Researcher: The target is a Clan AA aspartic protease from a Rubrobacteraceae bacterium: MRGRVVADGTEAVLSLGVFDPGRGGGQANVRAVIDTGFTGHVTLPPRVVRSLALPDLGSEELMLADGSTEIASVHRATVEWHGRPRTVPALAIGGDPLVGMALLAGSRLVMDAVPGGEGVIEER

The starting minibinder is: NNDWVSKKFVEKSFVSEAQKEGLPLKIILENEGDTATLYVHFDGKTYIYDMDKDENVKLIEIR

Predicted complex (target, then binder):
């Protein structure tokens, strides 16, 4: 999978296809940030979750940087990952969509660490 | 732990040096789920770090 290195050359972004295979034609492409500090699979803005009507799977506590906790709803999402559908839990959290370490498991992220460089996620 | 530093600090330090010297810099993260390894290719060397789940890294080898 291919993306772009942004900011100061240390972050990669990619286009991530998100859909629900049980729904007729609901798909979105989001500009997701690769966030190696996020241990889950993906986060999606609530508006994307609502627009795709992603099924509710419950809730999860998140620990914020100040040690407090917040509750986020968890939804079933299917993403296109290495050219194949992969069904994962997605957290409904505002801000940029994130790809976390759980989704990156079994992959190698390779960055040309310069603004505008190429970021590549390879299957291992 | 004084042996561990933030991944972001290490990355920014290498980016700064690469830009100053006009040298290519490649950063590679291999992820096994619970653990990860960070490789930095710079100036003919490879710096290898262990990474924990809080994005702290520790240098383990220079090749």
């Amino acid at each position: 999978m291919r993306g772009r290195v942004v900011a100061d050359g240390t972050e990669a972004v990619l286009s991530l296809g998100v859909f629900d295979p049980g729904r007729g034609g609901g798909q979105a492409n989001v500009r997701a940030v690769i966030d190696t500090g996020f241990t889950g699979h993906v986060t999606l803005p609530p508006r994307v979750v609502r627009s795709l009507a992603l099924p509710d799977l419950g809730s999860e506590e998140l620990m914020l940087a100040d040690g407090s906790t917040e509750i986020a709803s968890v939804h079933r999402a299917t993403v296109e990952w290495h050219g194949r559908p992969r069904t994962v839990p997605a957290l409904a959290i505002g801000g940029d969509p994130l790809v976390g370490m759980a989704l990156l498991a079994g992959s190698r992220l390779v960055m040309d660490a310069v603004p505008g460089g190429e970021g590549v996620i390879e299957e291992r | 732990n004084n042996d561990w530093v933030s991944k972001k600090f290490v990355e920014k330090s290498f980016v700064s040096e690469a830009q100053k010297e006009g040298l290519p810099l490649k950063i590679i993260l291999e992820n096994e789920g619970d653990t990860a390894t960070l490789y930095v290719h710079f100036d003919g060397k490879t710096y290898i770090y262990d990474m924990d789940k809080d994005e702290n890294v520790k240098l383990i080898e220079i090749r």

Modeller: All structures and outcomes here are computed, not measured.

Researcher: What does K7S do? K7, in the binder's first helix, hydrogen-bonds to target T36.

Modeller: It is predicted to weaken binding greatly. Serine only grazes target E11, I34 and D35, the binder shifts, and binder K26 loses its salt bridge to target D112. Serine probably lacks the reach to hold T36.

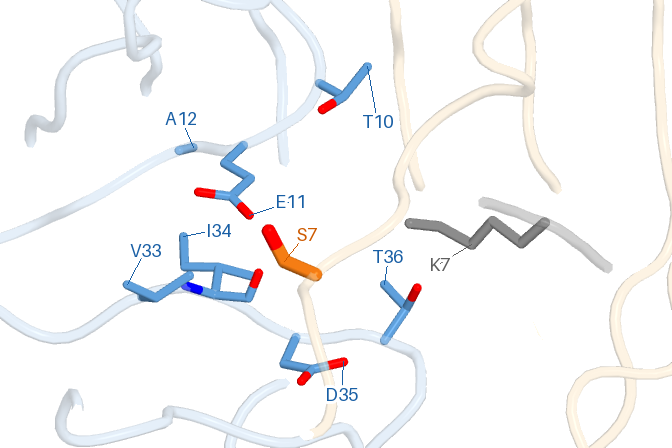
K7S with the old binder laid onto the new pose near target E11, I34, D35 and T36, showing the old side chain in gray, the new in orange and target residues in blue. Here and below, any dashes link polar atoms that lie close in one sampled model; the text goes by what most predictions agree on, which may be fewer bonds.

Researcher: And L29K? This leucine, on the binder's first strand, rests against target T36 and M101 and makes a backbone hydrogen bond with L109.

Modeller: The variant is predicted to bind far more weakly, with no reliable placement on the target. Burying a charge in this largely nonpolar spot is probably costly.

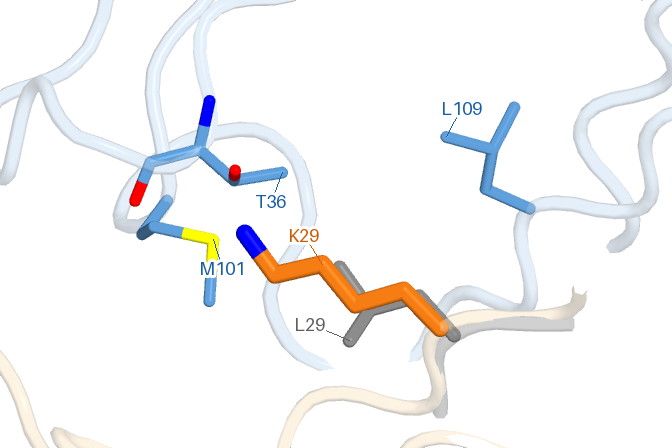
L29K laid onto the earlier pose, beside target T36, M101 and L109.

Researcher: Further along that strand, N31 hydrogen-bonds to the target's M101 backbone and lies against M101, L104 and A105. Its own backbone bonds to G106, S107 and R124. What about N31L?

Modeller: Predicted binding is weaker. Leucine touches M101 and L104 and keeps the S107 bond, but the other hydrogen bonds go. It seems to add too little packing to repay their loss.

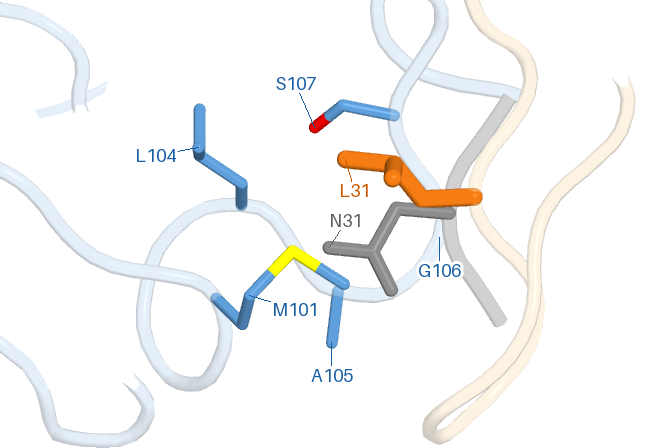
N31L among target M101, L104, A105, G106 and S107.

Researcher: How does K7A fare, replacing the lysine that bonds to target T36?

Modeller: It is predicted to weaken binding. Alanine makes no lasting contact, and binder E55 also loses its hydrogen bond to T36. The lysine may help organize this patch.

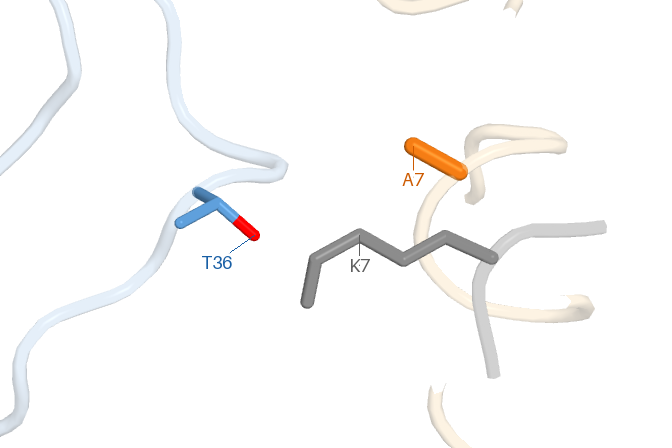
K7A near target T36.

Researcher: Next is I28P, on the first strand, where isoleucine lies across target R108 and V110.

Modeller: Much weaker binding is predicted, and no trustworthy pose emerges. Proline lacks a backbone NH and fits strands poorly, so it likely distorts the segment that pairs with the target.

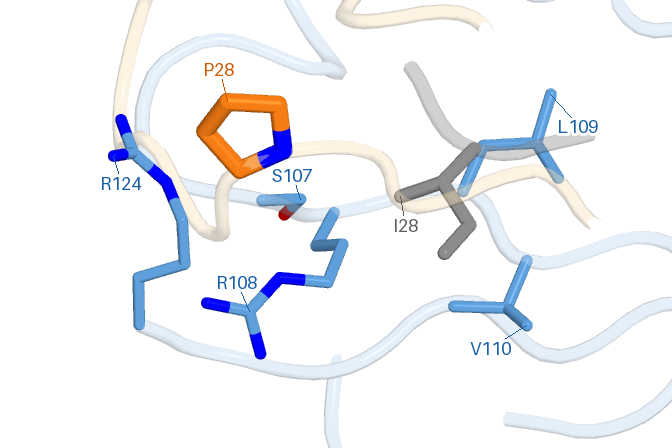
I28P laid onto the earlier pose, along target S107 to V110 and R124.

Researcher: What if K7Y puts an aromatic ring in place of the lysine contacting target T36?

Modeller: That is predicted to bind far more weakly, and its position is uncertain. With serine and alanine also falling short, the site appears to suit lysine's combination of reach, flexibility and charge.

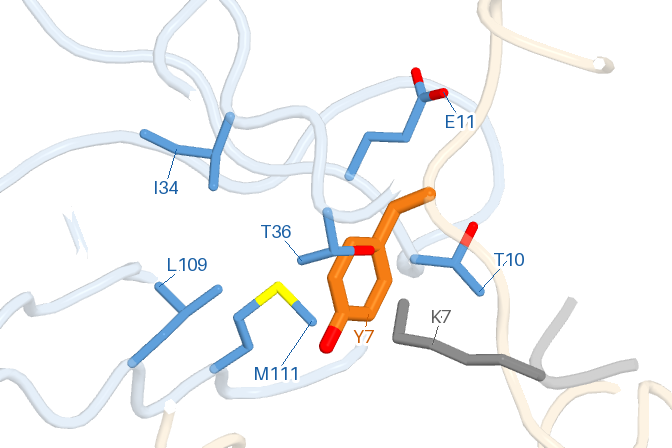
K7Y laid onto the earlier pose, near target T10, E11, I34 and T36.

Researcher: Binder E11, in the same helix, leans on target T10. What does E11D do?

Modeller: The change is predicted to weaken binding sharply. Aspartate holds no steady contact and the binder moves, bringing its W4 against target F38 and L62 while its E55 leaves T36. Glutamate's extra methylene may be needed to reach T10.

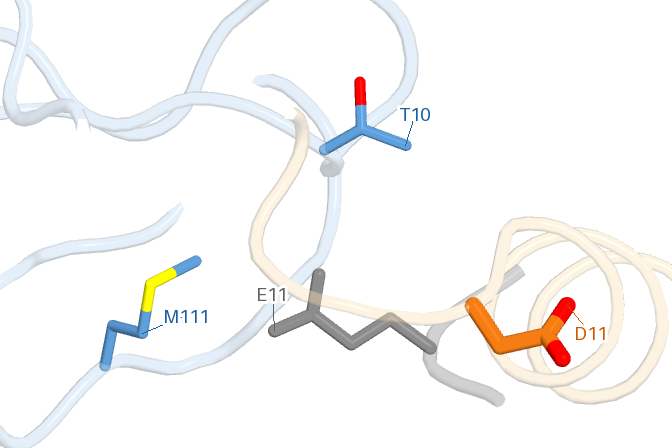
E11D near target T10 and M111.

Researcher: And D3L? This aspartate, in the binder's N-terminal loop, has no persistent target contact.

Modeller: Predicted binding becomes far weaker. Leucine settles against target F38 and L62, but the pose shifts, breaking binder E11's contact with target T10 and binder K26's salt bridge to target D112. The new hydrophobic contact may draw the binder out of a better arrangement.

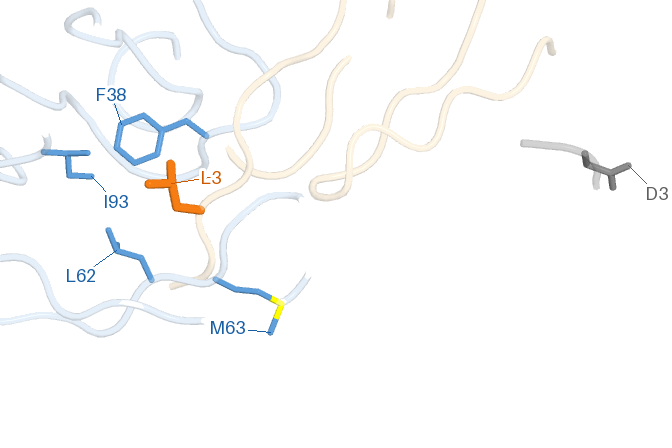
D3L with the old binder laid onto the new pose, near target F38, L62, M63 and I93.

Researcher: E30, on the first strand, touches target R108 and R124 and forms a salt bridge with R108. How about E30D?

Modeller: This variant is predicted to bind more tightly and becomes the working design. Aspartate rests against R124 and forms its salt bridge there. The shorter acid may sit better by these arginines, though exchanging one bridge for another does not fully explain the gain.

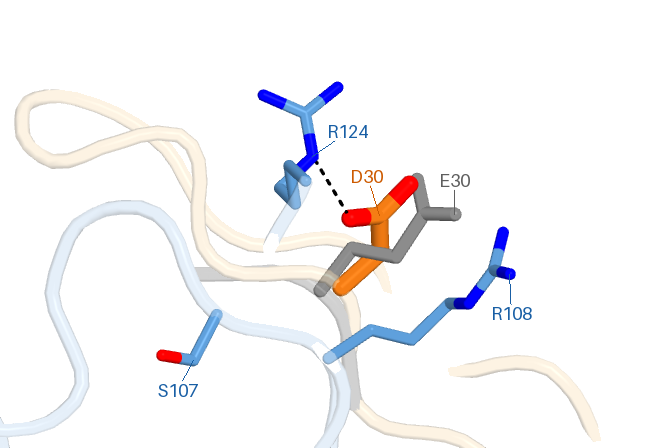
E30D beside target S107, R108 and R124.

Researcher: What follows from I27Q? The binder's isoleucine nestles against target M111 and A113, with a backbone bond to M111.

Modeller: It is predicted to weaken binding severely, leaving no dependable pose. A polar amide is probably a poor partner for those nonpolar side chains, and glutamine favors strands less than isoleucine does.

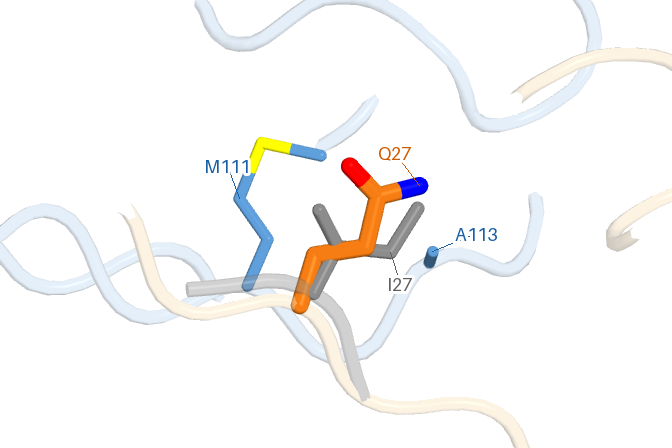
I27Q near target M111 and A113.

Researcher: Now L29M, at the leucine that touches target T36 and M101 and pairs with L109.

Modeller: Predicted binding is about the same, so leucine stays. Methionine keeps the T36 contact and the L109 backbone bond, while binder M51 picks up contact with M101. Set beside the lysine result, this suggests the site accepts some variation in shape provided it remains hydrophobic.

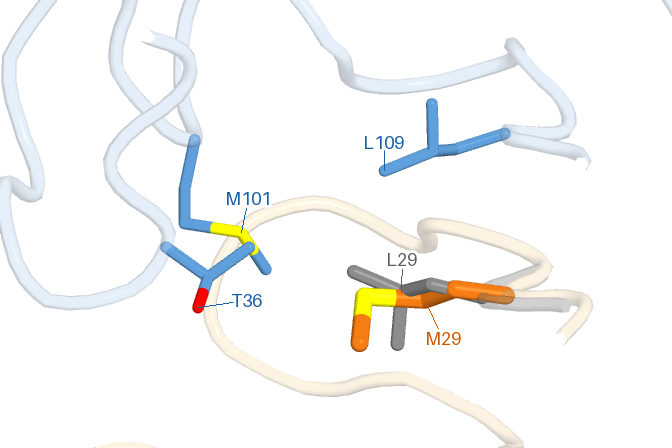
L29M with target T36, M101 and L109.

Researcher: E21K reverses a charge in the first helix, at a residue with no regular target contact. What happens?

Modeller: The variant is predicted to bind much more weakly. Lysine finds no steady partner either, yet the binder shifts and its K7, E11 and K26 lose contacts with target T36, T10 and V110. Local contacts don't explain this, although altered charge balance could contribute.

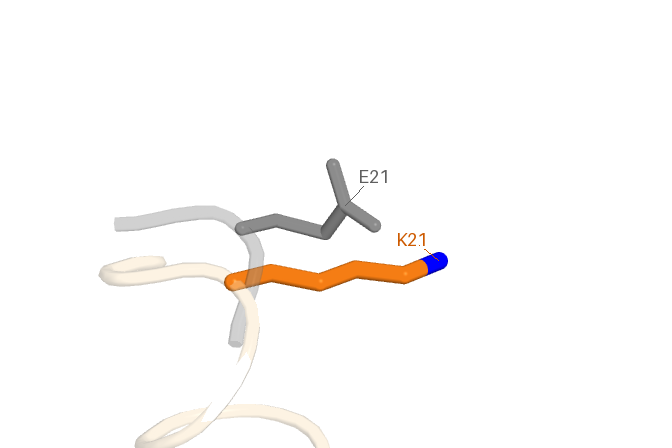
E21K, with no target residue close enough to be drawn.

Researcher: What about N31W? In the working design, the asparagine still bonds to the target's M101, G106 and S107 backbone and touches M101, L104 and A105.

Modeller: A large loss in binding is predicted. The binder docks differently, with tryptophan against target V30, R47, V48 and S51. The double ring is probably too large for the original site.

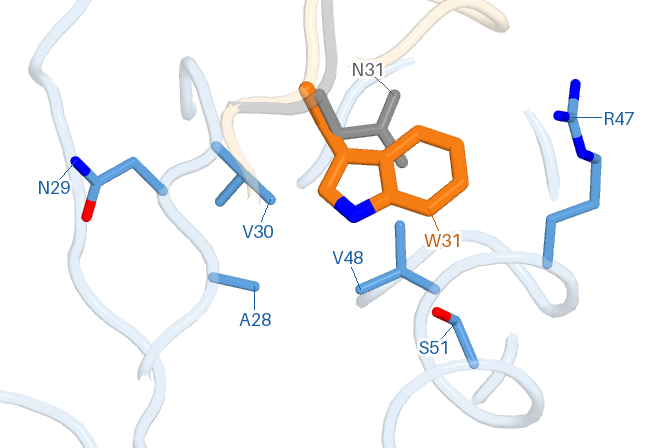
N31W with the old binder laid onto the new pose, near target N29, V30, R47, V48 and S51.

Researcher: G33, in the loop after the first strand, only brushes target A105 and G106. What does G33R do?

Modeller: It is predicted to weaken binding drastically, with no convincing pose. The turn may need glycine's backbone freedom, or arginine may clash with the target or be repelled by its nearby arginines.

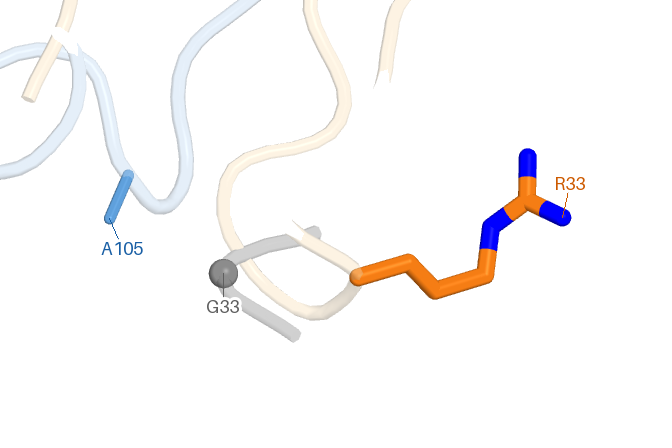
G33R laid onto the earlier pose, near target A105.

Researcher: And D30W, replacing the aspartate that touches target R124 and forms a salt bridge with it?

Modeller: Binding is predicted to be far weaker, and the complex is poorly defined. Both glutamate and aspartate can pair with an arginine here, whereas tryptophan brings bulk without the charge, which likely accounts for the loss.

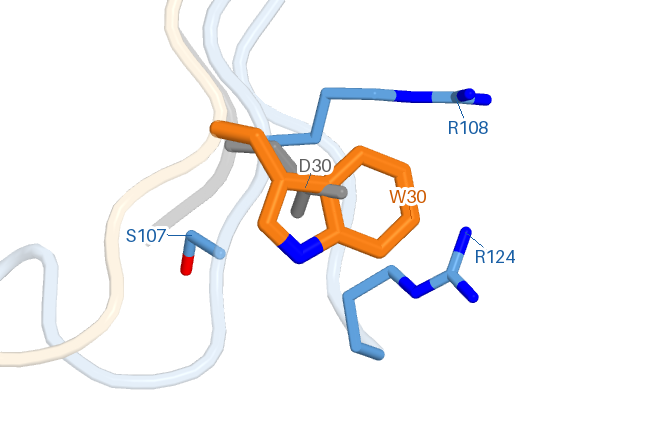
D30W beside target S107, R108 and R124.

Researcher: E55, on the binder's fourth strand, touches and hydrogen-bonds to target T36 and G37, close to the like-charged D35. How does E55D fare?

Modeller: It is predicted to strengthen binding and joins E30D in the working design. Aspartate keeps the T36 hydrogen bond and touches both residues, giving up the bond to G37's backbone. Binder K7 now also packs against T36. The shorter acid no longer crowds D35, which probably eases repulsion.

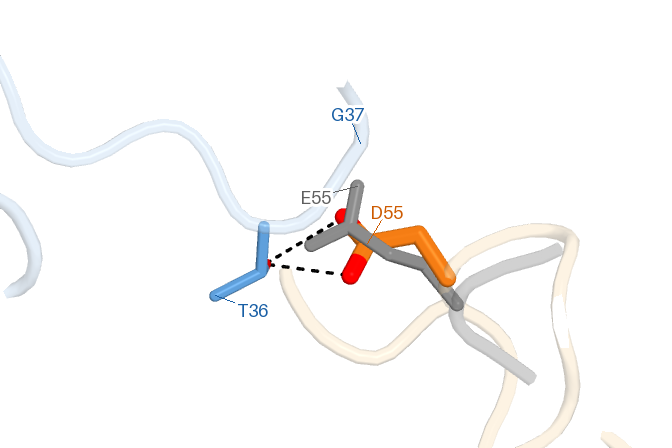
E55D against target T36 and G37.

Researcher: What about K53E, in a binder loop that just skims target T39?

Modeller: Predicted binding is essentially unchanged, and lysine is kept. Glutamate skims T39 in the same way, so this position seems too peripheral for its charge to matter much.

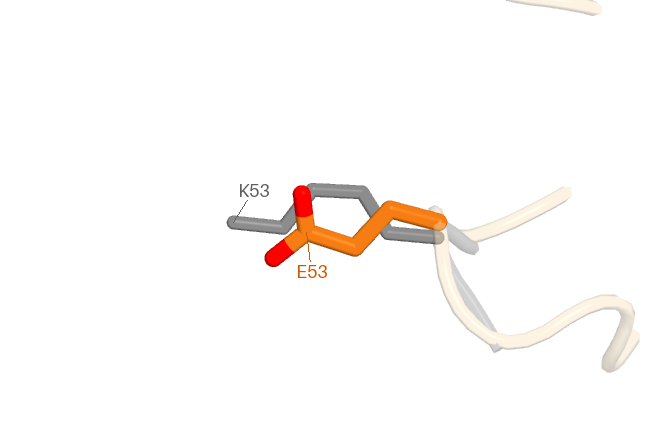
K53E, with no target residue near enough to be drawn.

Researcher: How does N31F do? The asparagine now touches target L104 and A105 and bonds to the backbone of M101, G106 and S107.

Modeller: The variant is predicted to bind more tightly, and the change is kept. Phenylalanine contacts target T36, M101, L104 and L109, while its backbone bonds to G106, S107 and R124. Binder L29 trades its M101 contact for one with L109. The ring appears to fill a pocket that leucine underfills and tryptophan overflows, repaying the lost side-chain hydrogen bond, though those two were assessed on earlier designs.

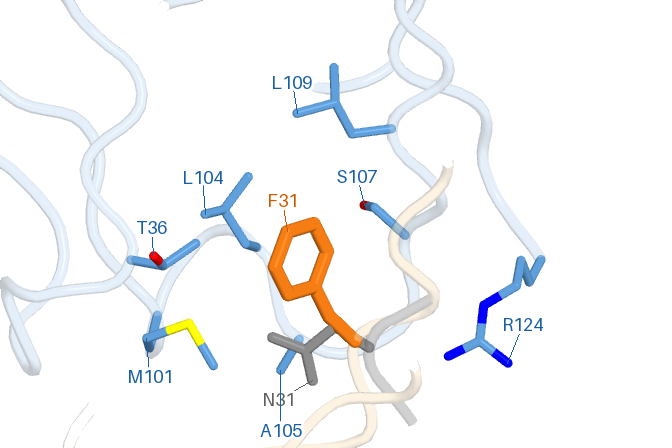
N31F among target T36, M101, L104, A105, S107, L109 and R124.

Researcher: Which design comes out best overall?

Modeller: The one carrying E30D/N31F/E55D. It has a confidently modelled interface and is predicted to bind far more tightly than the start: NNDWVSKKFVEKSFVSEAQKEGLPLKIILDFEGDTATLYVHFDGKTYIYDMDKDDNVKLIEIR

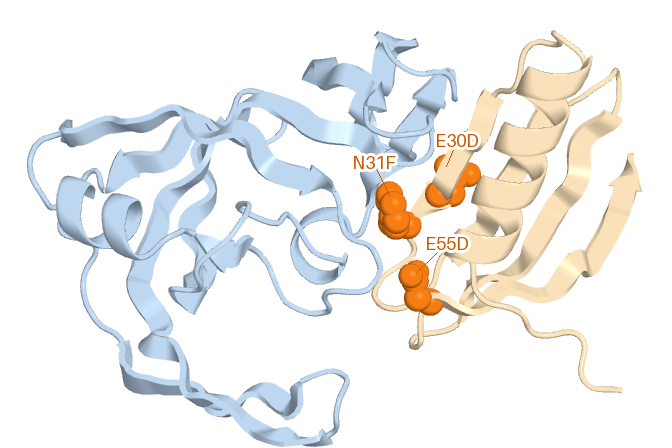
The final complex, with the target pale blue, the binder pale orange and side chains that differ from the start as orange spheres.

Researcher: What does this target want from a binder?

Modeller: The predictions favor a strand, with its lead-in, running from binder L25 to F31 and pairing backbone to backbone with the target from A113 to G106. One face should be hydrophobic: isoleucine at 27 against target M111 and A113, leucine or methionine at 29 by L109, and phenylalanine at 31 in the pocket of T36, M101, L104 and L109. On the other face, binder I28 covers target R108 and V110, K26 meets target D112, and a short acid at 30 bridges target R108 and R124.

Around target T36, they favor lysine at binder position 7 and aspartate at 55, which keeps its hydrogen bond without crowding target D35. Glutamate at binder position 11 reaches target T10.

They disfavor proline in the pairing strand, polar or charged side chains at 27 and 29, tryptophan at 30 or 31, leucine at 31 and arginine in place of G33. Even positions without steady contacts call for care, since D3L and E21K both displace the modelled binder and are predicted to weaken binding greatly.